An arginine on one strand of a bacterial oligoketide cyclase offers a binder two things: a positive charge to pair with and a long side chain to lean against. Our starting nanobody sits over it. The structures and binding effects described here all come from prediction rather than experiment.

Target sequence: MKTIKRQIEINRPQEEVFDLTQDYAKRLDWDSYLAKAYLLGNANEADIGVDSFCQNRYGSVMISRYISFNRPHVAAVTMIKGPFILKRFSGAWNVKEIDKQRSKLTFTYHFELKGGVIGRLLLPIASHFFSSDMNKRLFAIKRHLESNIKRPF

Starting nanobody: EVQLVESGGGLVQPGGSLRLSCAASGSISNVVLMAWYRQAPGKGRELVAGISRSGYTNYADSVKGRFTISRDNAKNTLYLQMNSLRPEDTAVYYCAFDILNEETLFLDSYWGQGTLVTVSS

Structure prediction before any mutation:
Amino acid sequence: MKTIKRQIEINRPQEEVFDLTQDYAKRLDWDSYLAKAYLLGNANEADIGVDSFCQNRYGSVMISRYISFNRPHVAAVTMIKGPFILKRFSGAWNVKEIDKQRSKLTFTYHFELKGGVIGRLLLPIASHFFSSDMNKRLFAIKRHLESNIKRPF
Amino acid sequence: EVQLVESGGGLVQPGGSLRLSCAASGSISNVVLMAWYRQAPGKGRELVAGISRSGYTNYADSVKGRFTISRDNAKNTLYLQMNSLRPEDTAVYYCAFDILNEETLFLDSYWGQGTLVTVSS
């Protein structure tokens, strides 16, 4: 099993940061990797046991199930259906308050590849791709939140 | 360890009803989803219905409006009310609990032995 963590500081309150990560109506506004994202079933909001659908811009689909959800601190999902090369995959958002105007956002992947020895040979390539993509998403969230401040009147 | 025992399967005429039960033994504190799956001969296993601890539900399109999943938290029992049954609903029905493994952050699935439902005139 491989674990990758990436972090970024965001000059916004904890709840704003957390809520953007979990807002499927706004997901495509900042996440250029995805083409579709929404909750499945009768769910109007994320909670443990709720499934989500994501499709990236290359057509690859992942269906994930929430395994942890405690606003505004943590949300985590695990893959139920996804790319064939992935044996298991879980992703988590953790938000910690630095102060009332600043937060630390941590993005974590846990995953295993299929294929035994071949999967172990591909692991460094997959890890590099995931690490780069995770950093891009973290920066995109930061830019979105910090550039959306309405001017006070 | 979790053990699951299904009951309530049997032979029923088209248009009839059955109620499946799944009794869970042991401690189930980390359950994420409780679900019914089915497998017809020569086919893959498919989700029929799932219910979370908070009451979120998900149904396969083929059973929406005819089947209802429910639970009794006090008895650790999962139910499937199957109405308006059709020959196409003939399958072995499995109860499954998805439990979070906090060490790995993955789900471990626990399955019952299955109960046969046959819909035939």

Residues are numbered sequentially along each chain, without an antibody scheme. The arginine is target R65, which forms a salt bridge with binder D98. Every edit is in the binder, and each mutant is compared with the current lead, initially the starting design.

## Arginine to lysine

What does R53K do, at a CDR2 position with no steady target contact? Predicted binding is essentially unchanged, so the lead stays. Lysine keeps the charge and makes no lasting contact either.

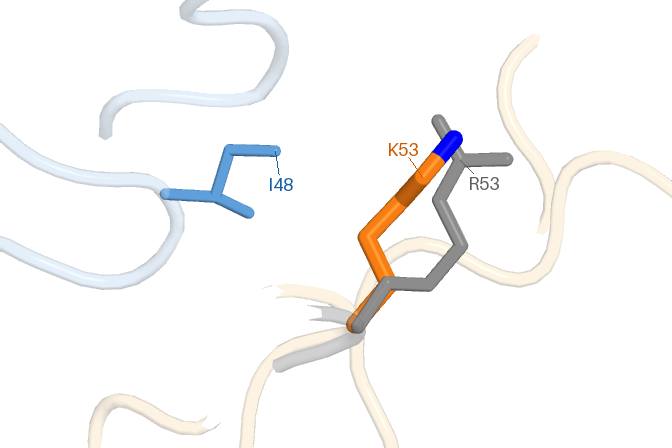
R53K near target I48, with the old side chain gray, the new one orange and target residues blue. In every panel, a dashed line is a polar contact in that particular model; a bond that most other predictions lack is treated as absent in the text.

## Two aromatic rings

What about Y56A+F106D? In CDR2, Y56 lies against target G41, A43, G49 and V50, while F106 in CDR3 meets target M1, R88, F89, S90 and H110. Predicted binding is much weaker, with no reliable pose. Losing two broad packing surfaces is a plausible cause.

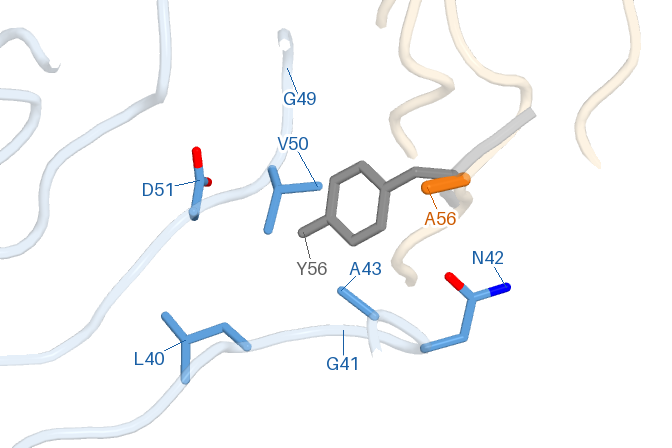
Y56A beside target G41, A43, G49 and V50.

## Hydrophobic swaps

How does L33I+L100Y+F106V fare? L33 in CDR1 rests on target R65, L100 in CDR3 on target I67, and F106 on the patch around target H110. The mutant scores far below the lead and finds no convincing placement. Shape may matter beyond hydrophobicity, but no single edit can be blamed.

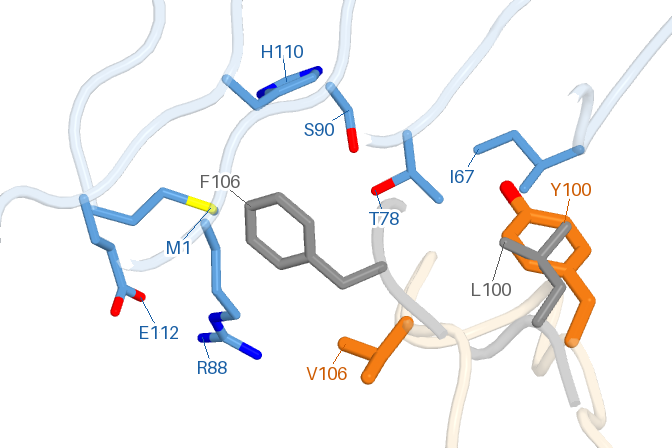
F106V and L100Y near target I67, R88 and H110.

## Positions 57, 105 and 106

Can the binder take T57N+L105Q+F106I? T57 hydrogen-bonds to target N42. L105, next to the F106 ring, touches target H110 and bonds to S90 through its backbone. The calculation strongly disfavors the trio, leaving the pose uncertain. Either loop could be responsible.

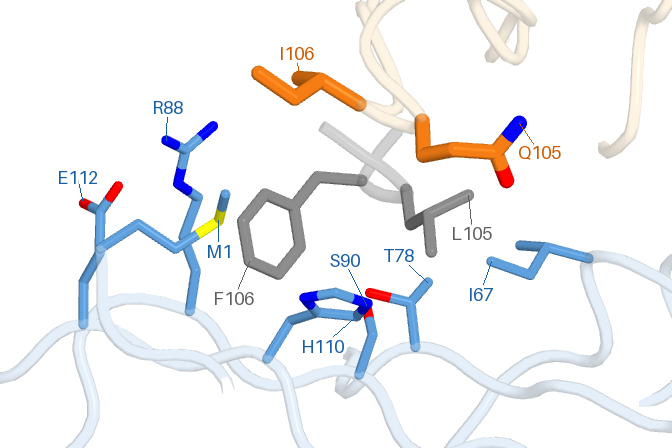
F106I and L105Q near target R88, S90 and H110.

## Y56 alone

What happens with just Y56A, which removes the ring lying over target G41 and G49? Predicted binding is far weaker, and no dependable pose emerges. Glycines leave backbone exposed for a flat ring to cover, and this design apparently relies on that packing.

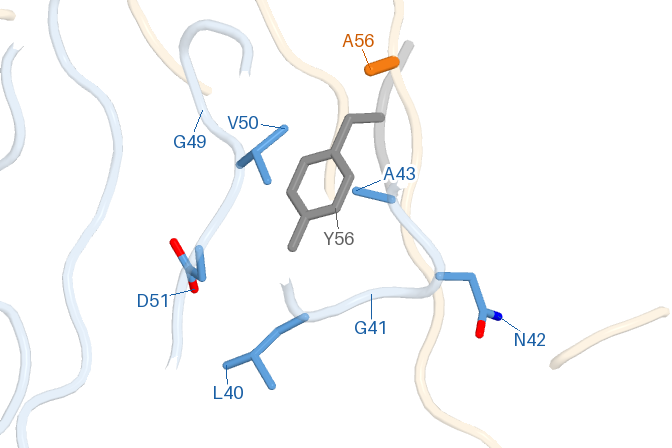
Y56A by target G41, N42, A43 and G49.

## F106 alone

And just F106I, at the ring touching target M1, R88, F89, S90 and H110? This is predicted to destabilize the complex badly, leaving no clear pose. Isoleucine is hydrophobic too, but probably lacks the reach and flat face to span this patch.

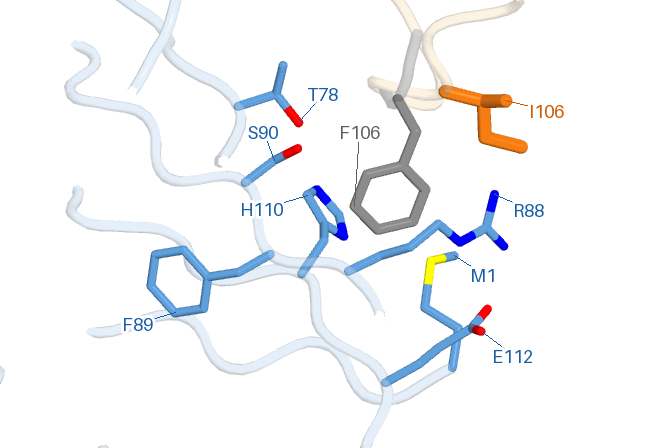
F106I among target M1, R88, F89, S90 and H110.

## Positions 33 and 56

How does L33Y+Y56A compare, changing the leucine on target R65 and the ring over target G49? Predicted binding is stronger, and this mutant becomes the current lead. Y33 lies against R65, while A56 only grazes target N42, A43 and V50. Binder R53 and S54 gain contacts with target I48 and D47, respectively.

Since Y56A alone scores so poorly, L33Y makes the difference here. A ring against the arginine, perhaps with some repositioning of CDR2, seems to make the old tyrosine dispensable.

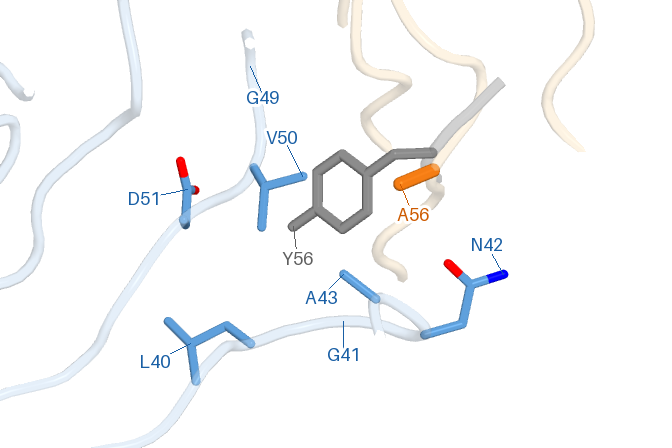
Y56A next to target N42, A43 and V50.

## A ring at 105

What does L105F do, where the lead's leucine makes only a backbone hydrogen bond to target S90? It scores about level and is not kept. The bond survives and the ring reaches target H110, without an evident payoff.

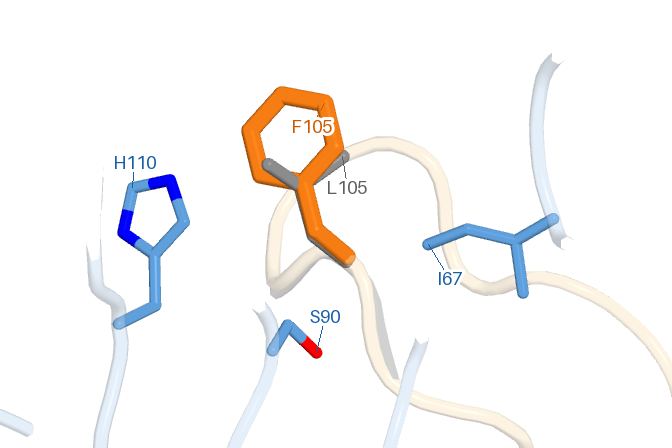
L105F near target I67, S90 and H110.

## A charge in CDR1

Does M34K matter, given that M34 has no steady target contact? It is predicted to strengthen binding and joins the lead. K34 makes no lasting contact either, so the contacts leave the gain unexplained.

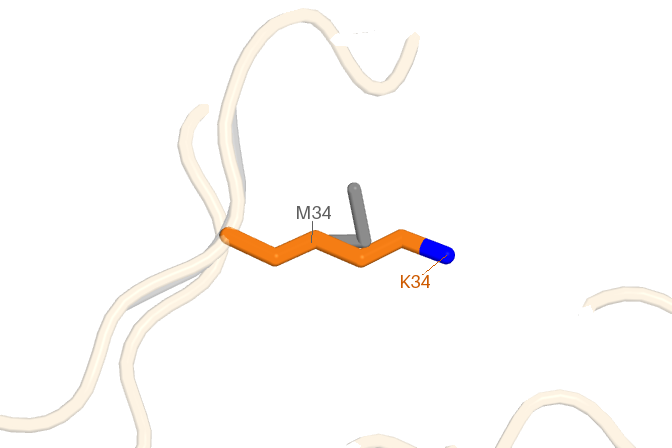
M34K, with no target residue close enough to draw.

## Across three loops

What follows from Y33F+S52H+L100D? Y33 now touches target G49 as well as R65, S52 also meets G49, and L100 covers target I67. Predicted binding is far weaker, with no settled pose. Histidine may crowd G49, aspartate suits an isoleucine partner poorly, and the lost hydroxyl could also count.

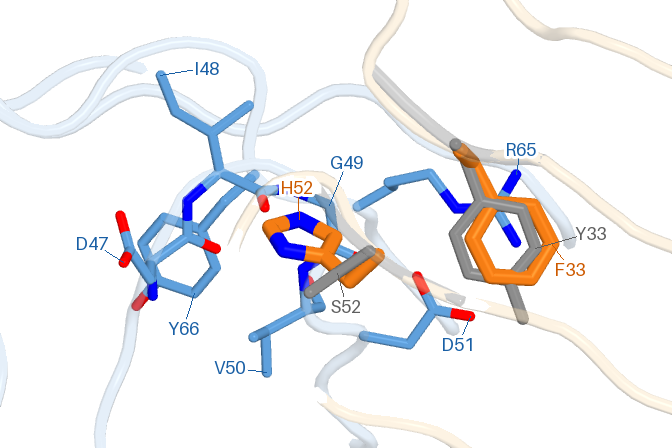
S52H and Y33F near target G49 and R65.

## Around I48

How about V32T+R53L+S54N? V32 contacts target I48 and R65, R53 leans on I48, and S54 brushes target D47 and I48. The mutant scores far below the lead and has no trustworthy placement. Threonine may make a nonpolar contact too polar, though the edits cannot be separated.

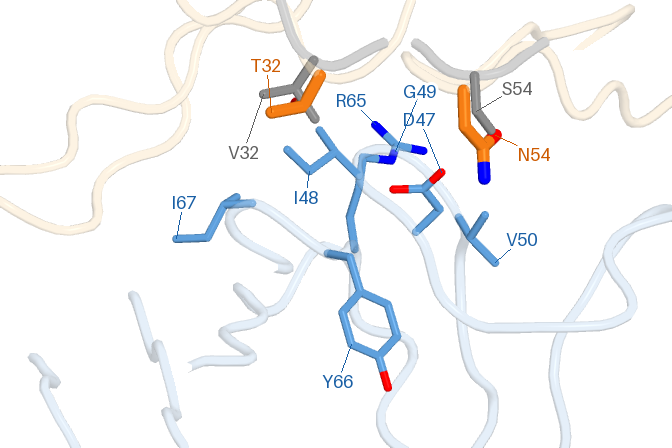
V32T and S54N near target D47, I48 and R65.

## Lysine and leucine

What does R53K+F106L do, with R53 on target I48 and F106 in its usual patch? It is predicted to weaken binding sharply, and the pose becomes uncertain. Losing the ring is the likelier cause, though R53K was neutral only before R53 gained its contact.

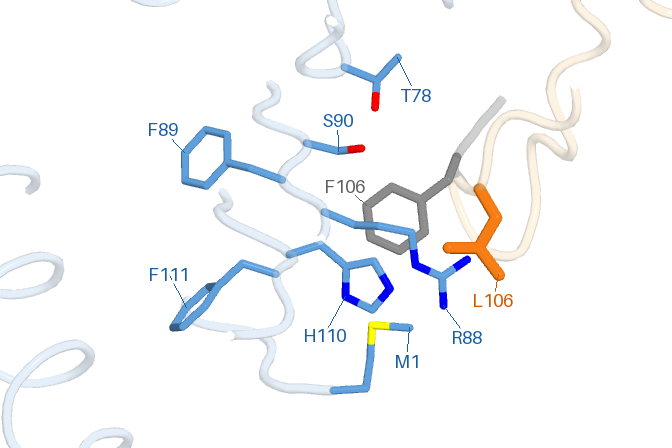
F106L beside target M1, R88, F89 and H110.

## Positions 53 and 104

How does R53I+T104W turn out? R53 touches target I48, and the backbone of T104 in CDR3 hydrogen-bonds to target H110. The pair is heavily disfavored by the calculation, with no reliable pose. A branched residue may fit I48 poorly, or tryptophan may displace CDR3.

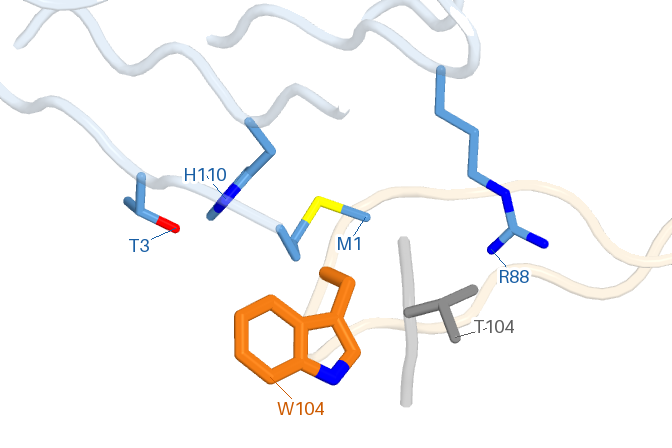
T104W near target M1, T3, R88 and H110.

## Positions 58, 105 and 107

What comes of N58S+L105A+L107F? N58 meets target G41, L105 bonds to target S90, and L107 nestles against target R65, I67 and T78. Predicted binding is much weaker, and no placement is convincing. Shortening two side chains may cost packing, while a ring at 107 may be too bulky.

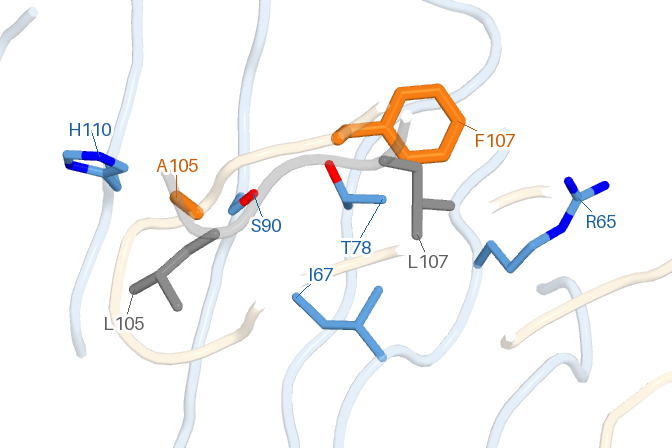
L107F and L105A near target R65, I67, T78 and S90.

## Positions 52, 58 and 105

And S52G+N58Q+L105F, at residues touching target G49, G41 and S90, respectively? This mutant scores above the current lead and replaces it. Q58 keeps the G41 contact and hydrogen-bonds to target D51, while F105 keeps the S90 bond and adds target H110. G52 scarcely meets the target, but binder S54 gains a backbone-to-backbone bond with target I48. The contact from binder A56 to A43 and the bond from binder T104 to H110 disappear.

Glutamine's reach and glycine's small size may seat CDR2 better. L105F alone was neutral in an earlier lead, which points toward CDR2 without singling out either edit.

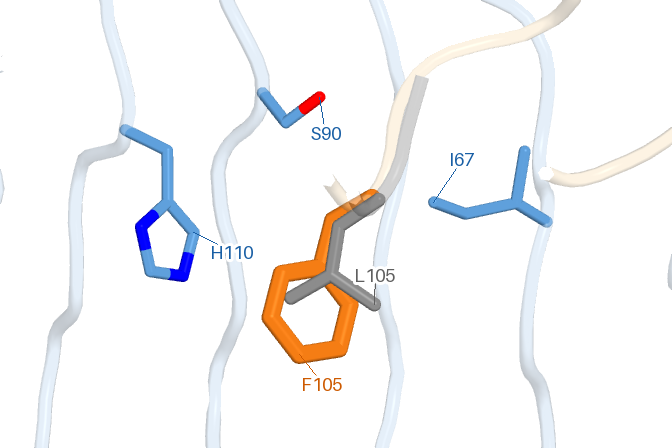
L105F beside target I67, S90 and H110.

## Tryptophan at 57

What does T57W do, where threonine hydrogen-bonds to target N42 through both backbone and side chain? It is predicted to destabilize the complex severely, with no clear pose, and is dropped. Tryptophan lacks the hydroxyl, and its bulk may also pull the backbones apart.

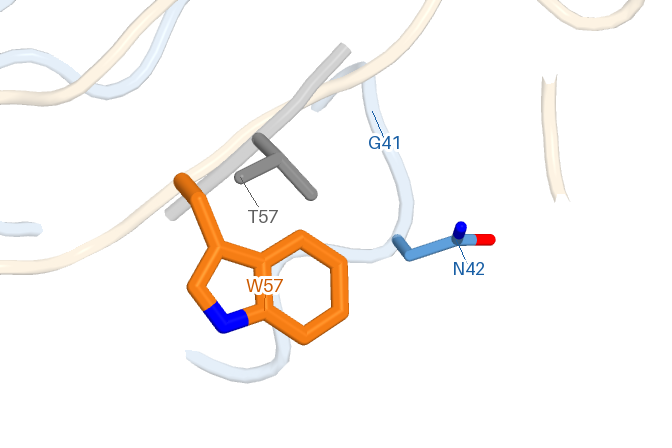
T57W near target G41 and N42.

## What this target wants

The best design carries L33Y+M34K+S52G+Y56A+N58Q+L105F. Its predicted binding is far stronger than the starting nanobody's, and its interface is modelled with confidence.

Final nanobody: EVQLVESGGGLVQPGGSLRLSCAASGSISNVVYKAWYRQAPGKGRELVAGIGRSGATQYADSVKGRFTISRDNAKNTLYLQMNSLRPEDTAVYYCAFDILNEETFFLDSYWGQGTLVTVSS

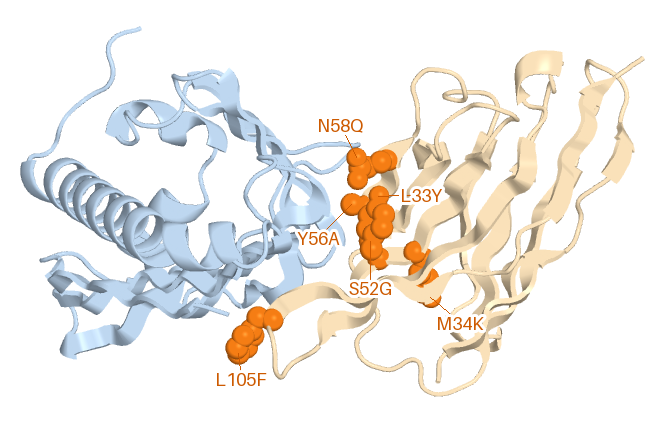
The final complex, with the target pale blue, the binder pale orange and side chains that differ from the start as orange spheres.

The predictions favor surrounding target R65 with tyrosine at binder position 33, nonpolar V32 and L107, and the salt bridge from D98, which was never edited. Binder L100 and L107 give target I67 hydrophobic partners. The patch around target R88, F89 and H110 favors phenylalanine at 106, since every mutant replacing it scores far lower. Position 105 accepts leucine or phenylalanine, both keeping the backbone bond to target S90.

In CDR2, the predictions favor compact residues and hydrogen bonds: T57 to target N42, S54 to I48 and Q58 to D51, with glycine at 52. The last two residues were introduced only together. Lysine at 34 is also favored, for no visible reason.

Avoid losing the ring at 106, putting tryptophan at 57, or trimming Y56 without tyrosine at 33 to compensate.